# Editing a nanobody against ketohydroxyglutarate aldolase

The target is ketohydroxyglutarate aldolase from Agromyces: MSEPDAPGGRRVHVTVTGRGVDDALADLRDAGLEVDEALRGLGIVTGRAAPDAVERMRGLPGVTVEPEDQVQLPPPDAPVQ

The starting nanobody, numbered sequentially along its chain: EVQLVESGGGLVQAGDSLRLSCTASGRIDSTDVRAWFRQAPGKEREFVSVIDQARNATDYADSVRGRFSISADSAKNTVYLQMNSLKPEDTAVYYCAVIARRNGHVNLLPSRVAHWGQGTQVTVSS

The two are predicted to dock like this:
Amino acid sequence: MSEPDAPGGRRVHVTVTGRGVDDALADLRDAGLEVDEALRGLGIVTGRAAPDAVERMRGLPGVTVEPEDQVQLPPPDAPVQ
Amino acid sequence: EVQLVESGGGLVQAGDSLRLSCTASGRIDSTDVRAWFRQAPGKEREFVSVIDQARNATDYADSVRGRFSISADSAKNTVYLQMNSLKPEDTAVYYCAVIARRNGHVNLLPSRVAHWGQGTQVTVSS
Repeated sequence: MSEPDAPGGRRVHVTVTGRGVDDALADLRDAGLEVDEALRGLGIVTGRAAPDAVERMRGLPGVTVEPEDQVQLPPPDAPVQ
Repeated sequence: EVQLVESGGGLVQAGDSLRLSCTASGRIDSTDVRAWFRQAPGKEREFVSVIDQARNATDYADSVRGRFSISADSAKNTVYLQMNSLKPEDTAVYYCAVIARRNGHVNLLPSRVAHWGQGTQVTVSS
């Protein structure tokens, strides 16, 4: 069985395109997103989601999800040092 | 090799105002965005405000909306955060950030920030 995340899951960044942010928020919450911020002018929603919820959100139209992985997303394995 | 220098932090009382500045040295892509984050002791660094000059857009975390205002002076390569009606829960180190636009999108996760400033302490006593 996969490792359960902590309550609330991991930080995620959601970009909403081609639809209204408020409309996407309903779908995102239904998929399991705990919303932290909704930045309507930028088409961005941030929050926390368990891995299952991330997979559900990726199936939503007009939604691109980037979880804050266990590592930084800049050049892999190249932390600033 | 962009360097970001914050200033304007300090100790104030609840209800006071402060204005933070962040001046960049070096080249910042005109499509990159500038943002403020903050980190209270024992907490994760959290988003505060963003200004996207290329799209003439600003936005704020809900906790500061209506009290904080972000602006920019392109000629001075400087962004500002006007913080009004400060509360003790605003106490934190405030960091300015440059966030690269990738594929036309901006990602506000702290792990995606291209450049951080060194931070300026803001302390709000009750």

All structures and binding outcomes here come from computation, not experiment.

## Trial 1: D52→R/D59→N/L108→Y

D52→R/D59→N/L108→Y is expected to reduce affinity relative to the starting design, the first parent. CDR2 loses two negative charges and gains a positive one, while CDR3 gains an aromatic ring. Neither design docks reliably, so contacts cannot explain the decline.

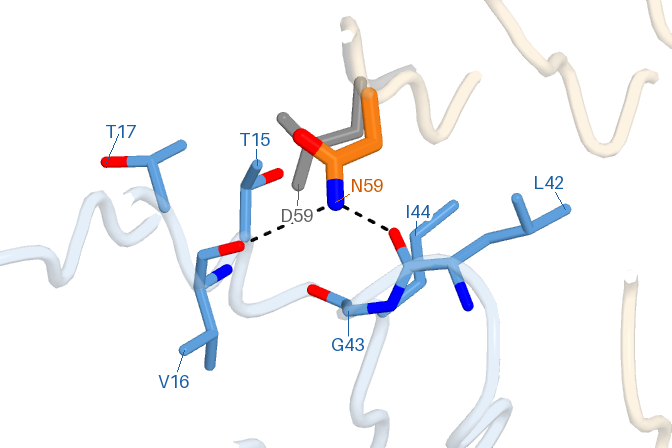
D59→N near target T15, L42 and I44, with the old binder laid onto the new pose (old side chain gray, new orange, target blue). Here and below, any dashes link polar atoms that lie close in one sampled model; some don't hold up in repeat predictions, and the text doesn't count them.

## Trial 2: T31→G/H105→R

With T31→G/H105→R, affinity is expected to stay about the same. Removing a CDR1 side chain and putting a long, positive one in CDR3 leaves the binding mode unresolved. The parent stays.

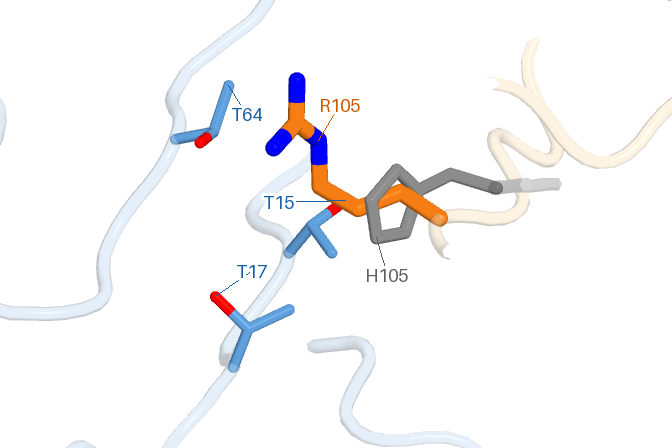
H105→R beside target T15, T17 and T64.

## Trial 3: D59→I/R102→Y/R112→V

The D59→I/R102→Y/R112→V variant is expected to be a weaker binder. Three charged side chains become hydrophobic or aromatic, but there is still no dependable interface from which to read a cause.

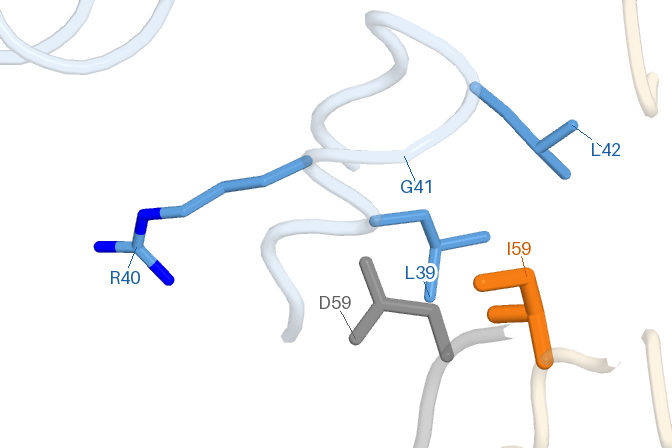
D59→I with target L39, R40, G41 and L42.

## Trial 4: N103→D/H105→L/L109→F

N103→D/H105→L/L109→F, all in CDR3, is expected to enhance affinity greatly, and this design becomes the parent. The nanobody now adopts a well-defined pose. Its F109 rests against target R11, V12, H13 and E68, its L105 meets target T15 and T64, and its D103 makes no consistent contact.

Even polar residues offer carbon surfaces, such as threonine methyl groups and arginine stems. Covering these with a ring and a leucine plausibly anchors the loop, though the three edits share the credit.

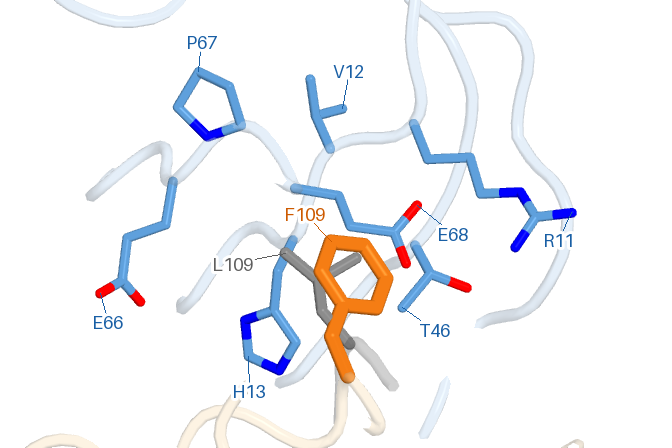
L109→F among target R11, V12, H13 and E68.

## Trial 5: T58→V/F109→L

A much weaker binder is expected from T58→V/F109→L. The pose becomes uncertain again. In the parent, T58 only grazes target G41 and L42, whereas F109 is broadly engaged. Losing the flat ring is therefore the likelier cause, although the valine may contribute.

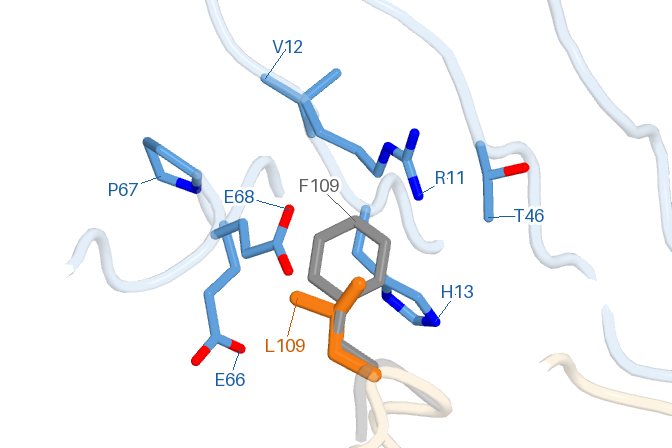
F109→L facing target R11, V12, H13 and E68.

## Trial 6: D59→E/N107→Q/S111→L

D59→E/N107→Q/S111→L is expected to reduce affinity sharply. The parent's D59 lies against target L39 and hydrogen-bonds to the backbone of R40 and G41. Its N107 contacts target H13 and hydrogen-bonds to E66, while its S111 brushes target E68.

The variant has no reliable pose. Lengthening two polar side chains may misalign their hydrogen bonds, or the larger leucine may fit poorly.

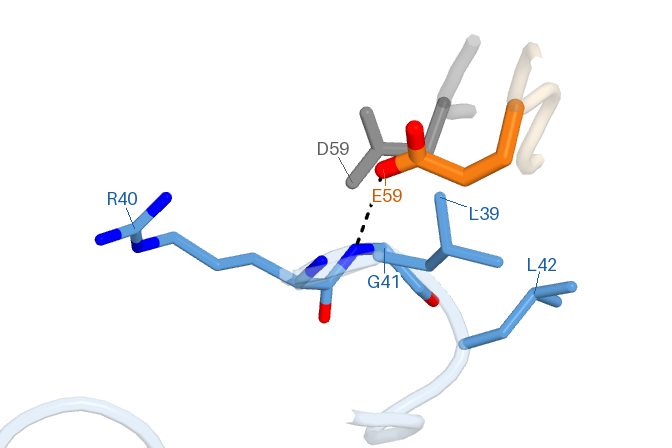
D59→E beside target L39 through L42.

## Trial 7: D59→H/V106→G

Carrying D59→H/V106→G, the nanobody is expected to be a far weaker binder. It no longer docks convincingly. Histidine replaces a carboxylate well suited to the backbone NH groups of target R40 and G41. Glycine removes a valine that skims target H13, T15 and I44, and may also loosen CDR3.

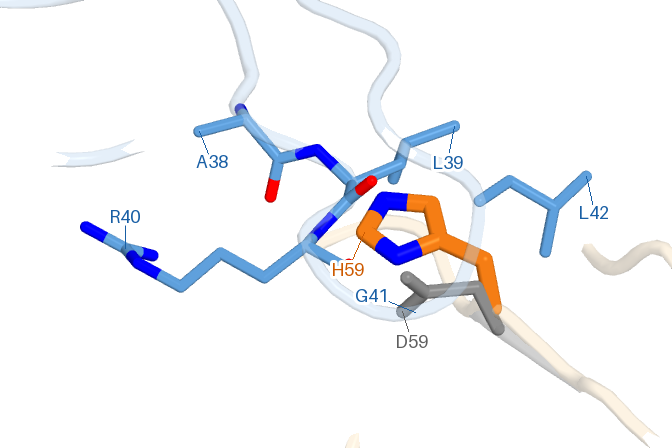
D59→H laid onto the parent's pose, near target A38 through L42.

## Trial 8: N107→R/S111→P

N107→R/S111→P is expected to reduce affinity greatly. Binder R107 stays against target H13, forms a salt bridge with E66 and hydrogen-bonds to the P67 backbone. The proline grazes target Q72, where serine grazed E68.

However, the pose shifts: binder F109 loses target R11 and V12, and binder D62 loses its backbone hydrogen bond to target E37. These losses may outweigh the new bonds.

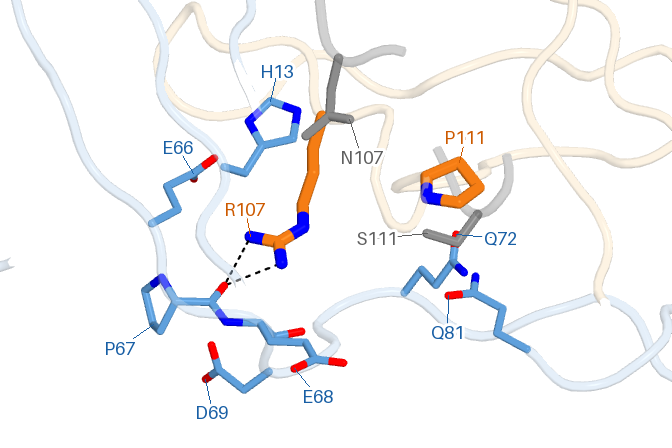
N107→R/S111→P with target H13, E66, P67 and Q72.

## Trial 9: T58→L/D59→E/N107→R

T58→L/D59→E/N107→R is expected to give a much weaker binder. Binder L58 only brushes target L42. Binder E59 keeps the hydrogen bonds to target R40 and G41 and adds packing against G41 and L42, while binder R107 pairs with target E66. These seemingly favorable contacts do not explain the loss.

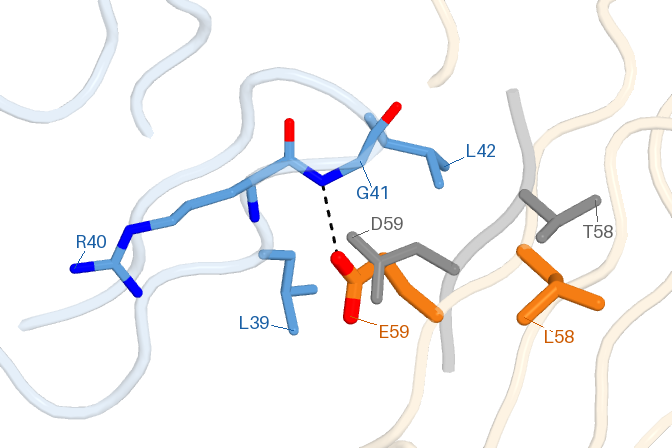
T58→L/D59→E along target L39 through L42.

## Trial 10: V33→A/V106→I

With V33→A/V106→I, the design is expected to be a stronger binder, and it becomes the parent. Isoleucine adds one carbon, turning valine's glancing contact with target I44 into real packing. Binder D59 also gains contact with target L42.

A closer hydrophobic fit is a reasonable explanation. Binder position 33 has no stable target contact before or after, but could act indirectly.

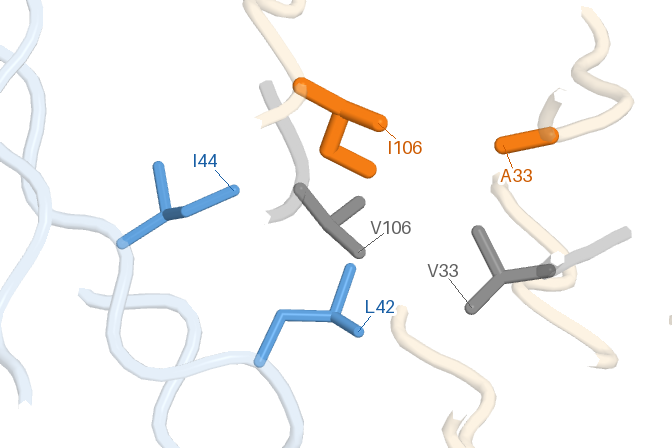
V33→A/V106→I with target L42 and I44.

## Trial 11: V50→Y/R112→K

V50→Y/R112→K is expected to reduce affinity steeply. Tyrosine sits against target L42 as valine did, though with more bulk to accommodate. Binder R112 formed a salt bridge with target E66, whereas the lysine pairs with target D69. Keeping a charge does not guarantee keeping its partner, and either change could be costly.

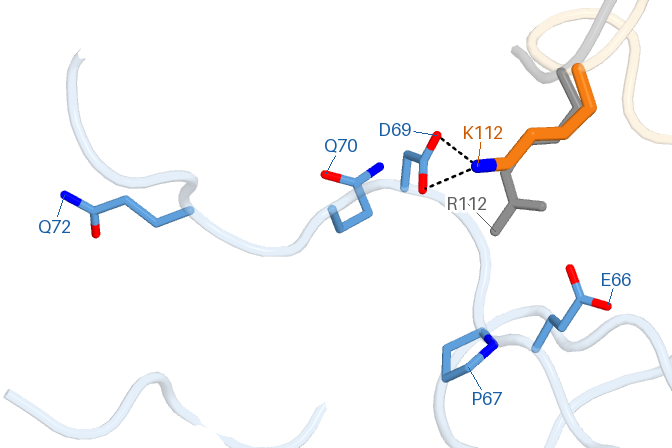
R112→K near target E66, P67 and D69.

## Trial 12: L105→Q/F109→Y

The L105→Q/F109→Y design is expected to be a far weaker binder. Tyrosine retains the ring's contacts with target R11, V12, H13, T46 and E68, and adds a hydrogen bond to the V12 backbone. Glutamine keeps target T15 but loses T64. Both edits add polar groups, and the cost of stripping away their water may exceed what the new bond repays.

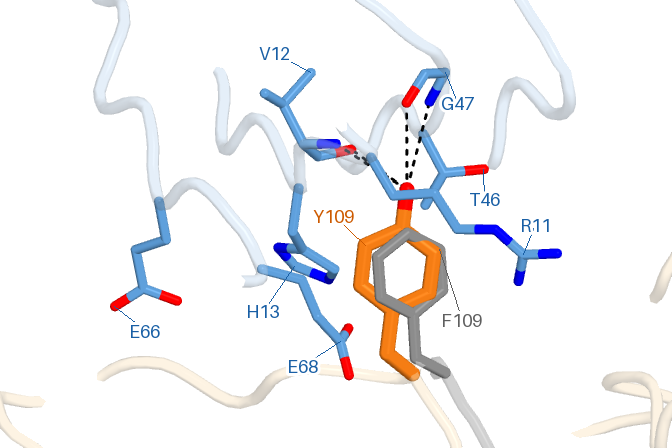
F109→Y among target R11, V12, H13, T46 and E68.

## Trial 13: I106→E/S111→F

Affinity is expected to be greatly reduced by I106→E/S111→F. No trustworthy pose remains. A charge replaces the hydrophobic partner of target I44, and a large ring replaces the small serine beside target E68. Either could disrupt the fit.

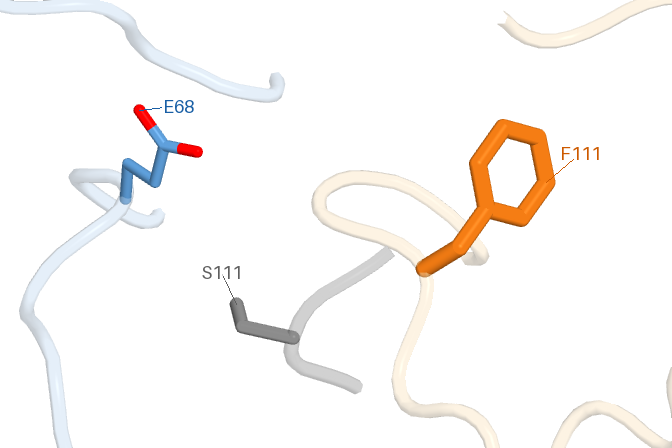
S111→F laid onto the parent's pose, beside target E68.

## Trial 14: N107→S/S111→Q

N107→S/S111→Q is expected to yield a weaker binder. Serine preserves the hydrogen bond to target E66 but gives up packing with H13. Glutamine reaches target V71 and Q72, binder D62 gains packing with target E37, and binder F109 adds target E66 and P67. The decline despite these gains suggests that asparagine's contact with target H13 matters.

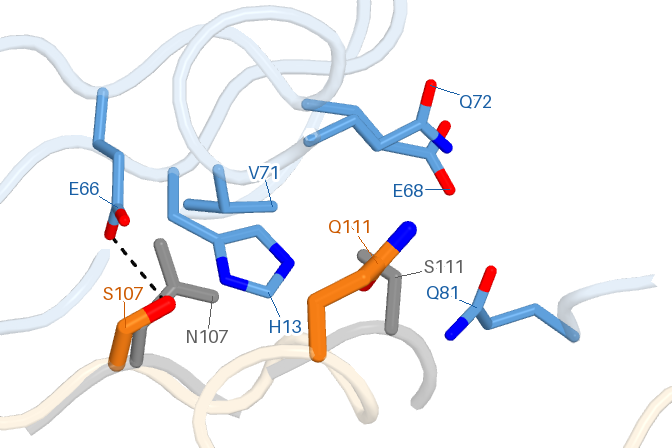
N107→S/S111→Q with target H13, E66, V71 and Q72.

## Trial 15: T58→A/I106→L/N107→H

Together, T58→A/I106→L/N107→H are expected to reduce affinity severely. Histidine still engages target H13 and E66, and alanine gives up only a faint contact with target G41. Leucine, however, merely skims target I44, and binder F109 loses target R11. Leucine and isoleucine are the same size, so branching may matter at binder position 106.

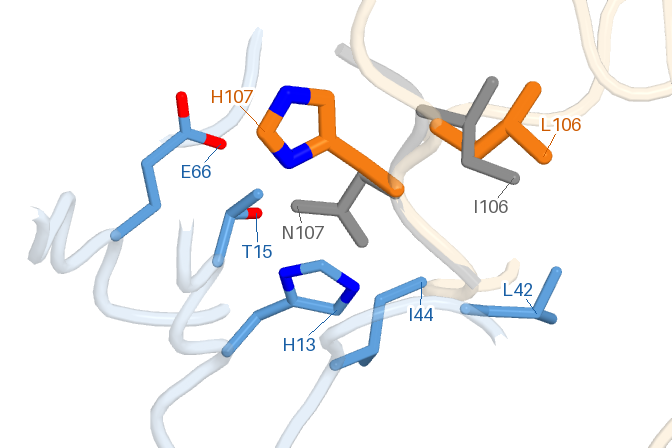
I106→L/N107→H near target H13, T15, I44 and E66.

## Trial 16: N107→R/S111→A

A far weaker binder is expected with N107→R/S111→A. Arginine forms the salt bridge to target E66 and alanine meets target V71, but binder F109 again loses target R11. Every variant with arginine at 107 has fared poorly, whatever accompanies it, hinting that this site prefers a compact side chain.

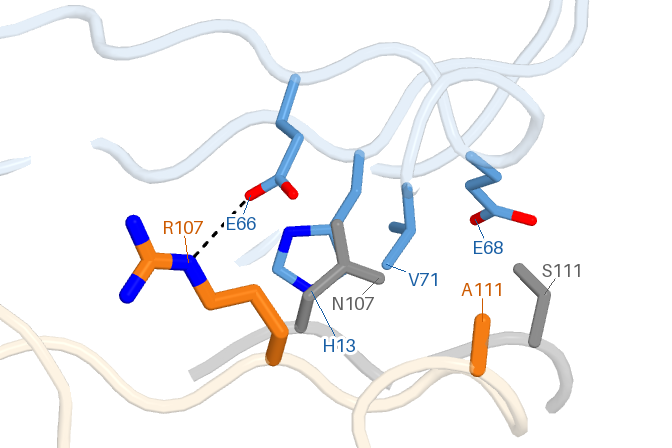
N107→R/S111→A beside target H13, E66, E68 and V71.

## Trial 17: D59→I/L108→R/F109→S

D59→I/L108→R/F109→S is expected to reduce affinity drastically. The binding mode becomes unclear, and each edit is a plausible cause. Isoleucine's side chain cannot hydrogen-bond to the backbone of target R40, G41 and L42. Arginine puts a charge where leucine met target I44, and serine cannot cover the phenylalanine's patch.

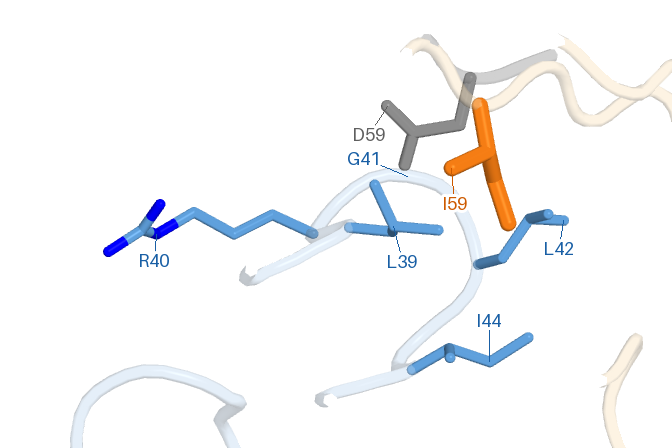
D59→I laid onto the parent's pose, near target L39 through L42 and I44.

## Trial 18: D29→S/N56→G

D29→S/N56→G is expected to enhance affinity, and both edits pass into the parent. Neither original residue holds a steady contact. Afterwards, binder S29 just reaches target A78, while binder G56 still has no partner.

The packing gains appear in CDR3, where binder R102 meets target P74 and binder R112 meets target L73. The edits may help neighboring loops settle, but their own contacts do not explain the result.

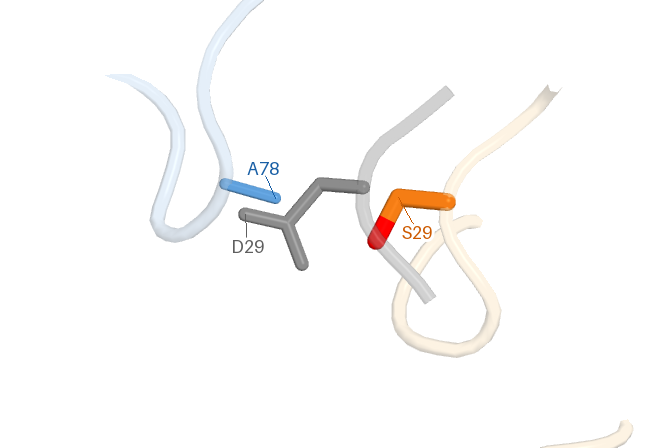
D29→S beside target A78.

## Trial 19: I106→R/L108→F/F109→G

With I106→R/L108→F/F109→G, the nanobody is expected to be a much weaker binder. It loses its defined pose. In the parent, I106 and L108 both press against target I44, and the L108 backbone hydrogen-bonds to target H13. Adding charge and bulk there while deleting the adjacent ring probably dismantles the hydrophobic anchor.

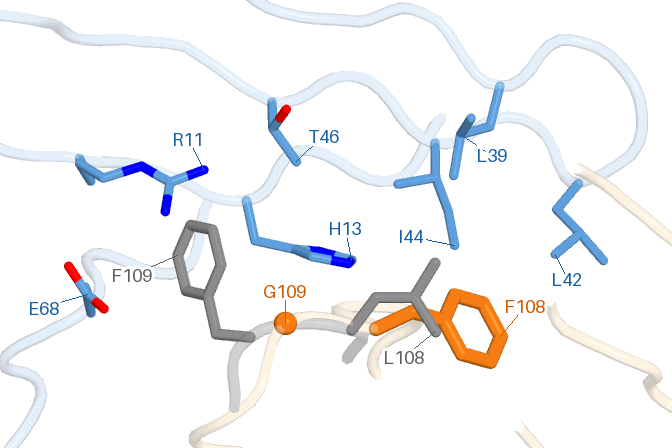
L108→F/F109→G laid onto the parent's pose, near target R11, H13, I44 and T46.

## The final design

The best design comes from trial 18: EVQLVESGGGLVQAGDSLRLSCTASGRISSTDARAWFRQAPGKEREFVSVIDQARGATDYADSVRGRFSISADSAKNTVYLQMNSLKPEDTAVYYCAVIARRDGLINLFPSRVAHWGQGTQVTVSS

It carries D29→S/V33→A/N56→G/N103→D/H105→L/V106→I/L109→F and is expected to be a far stronger binder than the start, with a confidently modelled interface.

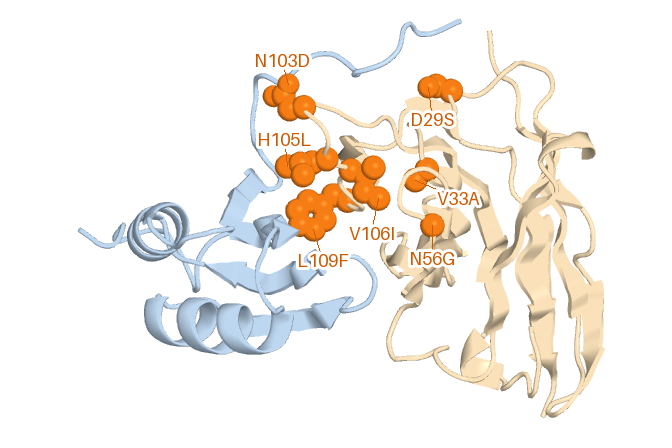
The final complex, with the target pale blue, the binder pale orange and side chains that differ from the start as orange spheres.

## What this target wants from a binder

The predictions favor a largely hydrophobic CDR3 stretch across the target's strands: leucine at 105 against target T15 and T64, isoleucine at 106 and leucine at 108 against target I44, and phenylalanine at 109 over target R11, V12, H13, T46 and E68.

The favored polar residues are aspartate at 59 for the backbone of target R40 to L42, and asparagine at 107 and arginine at 112 for target E66. Around them, binder F47 covers target L39, binder V50 and D52 meet target L42, and binder residues 100 to 104 follow the target loop from P74 to D77.

Because the edits came in groups, preferences at single positions remain inferences. With that caution, the predictions argue against making the hydrophobic stretch more polar, removing the ring at 109, enlarging 107, or replacing binder D59 or S111. They favor preserving close packing over adding a hydrogen bond or salt bridge at its expense.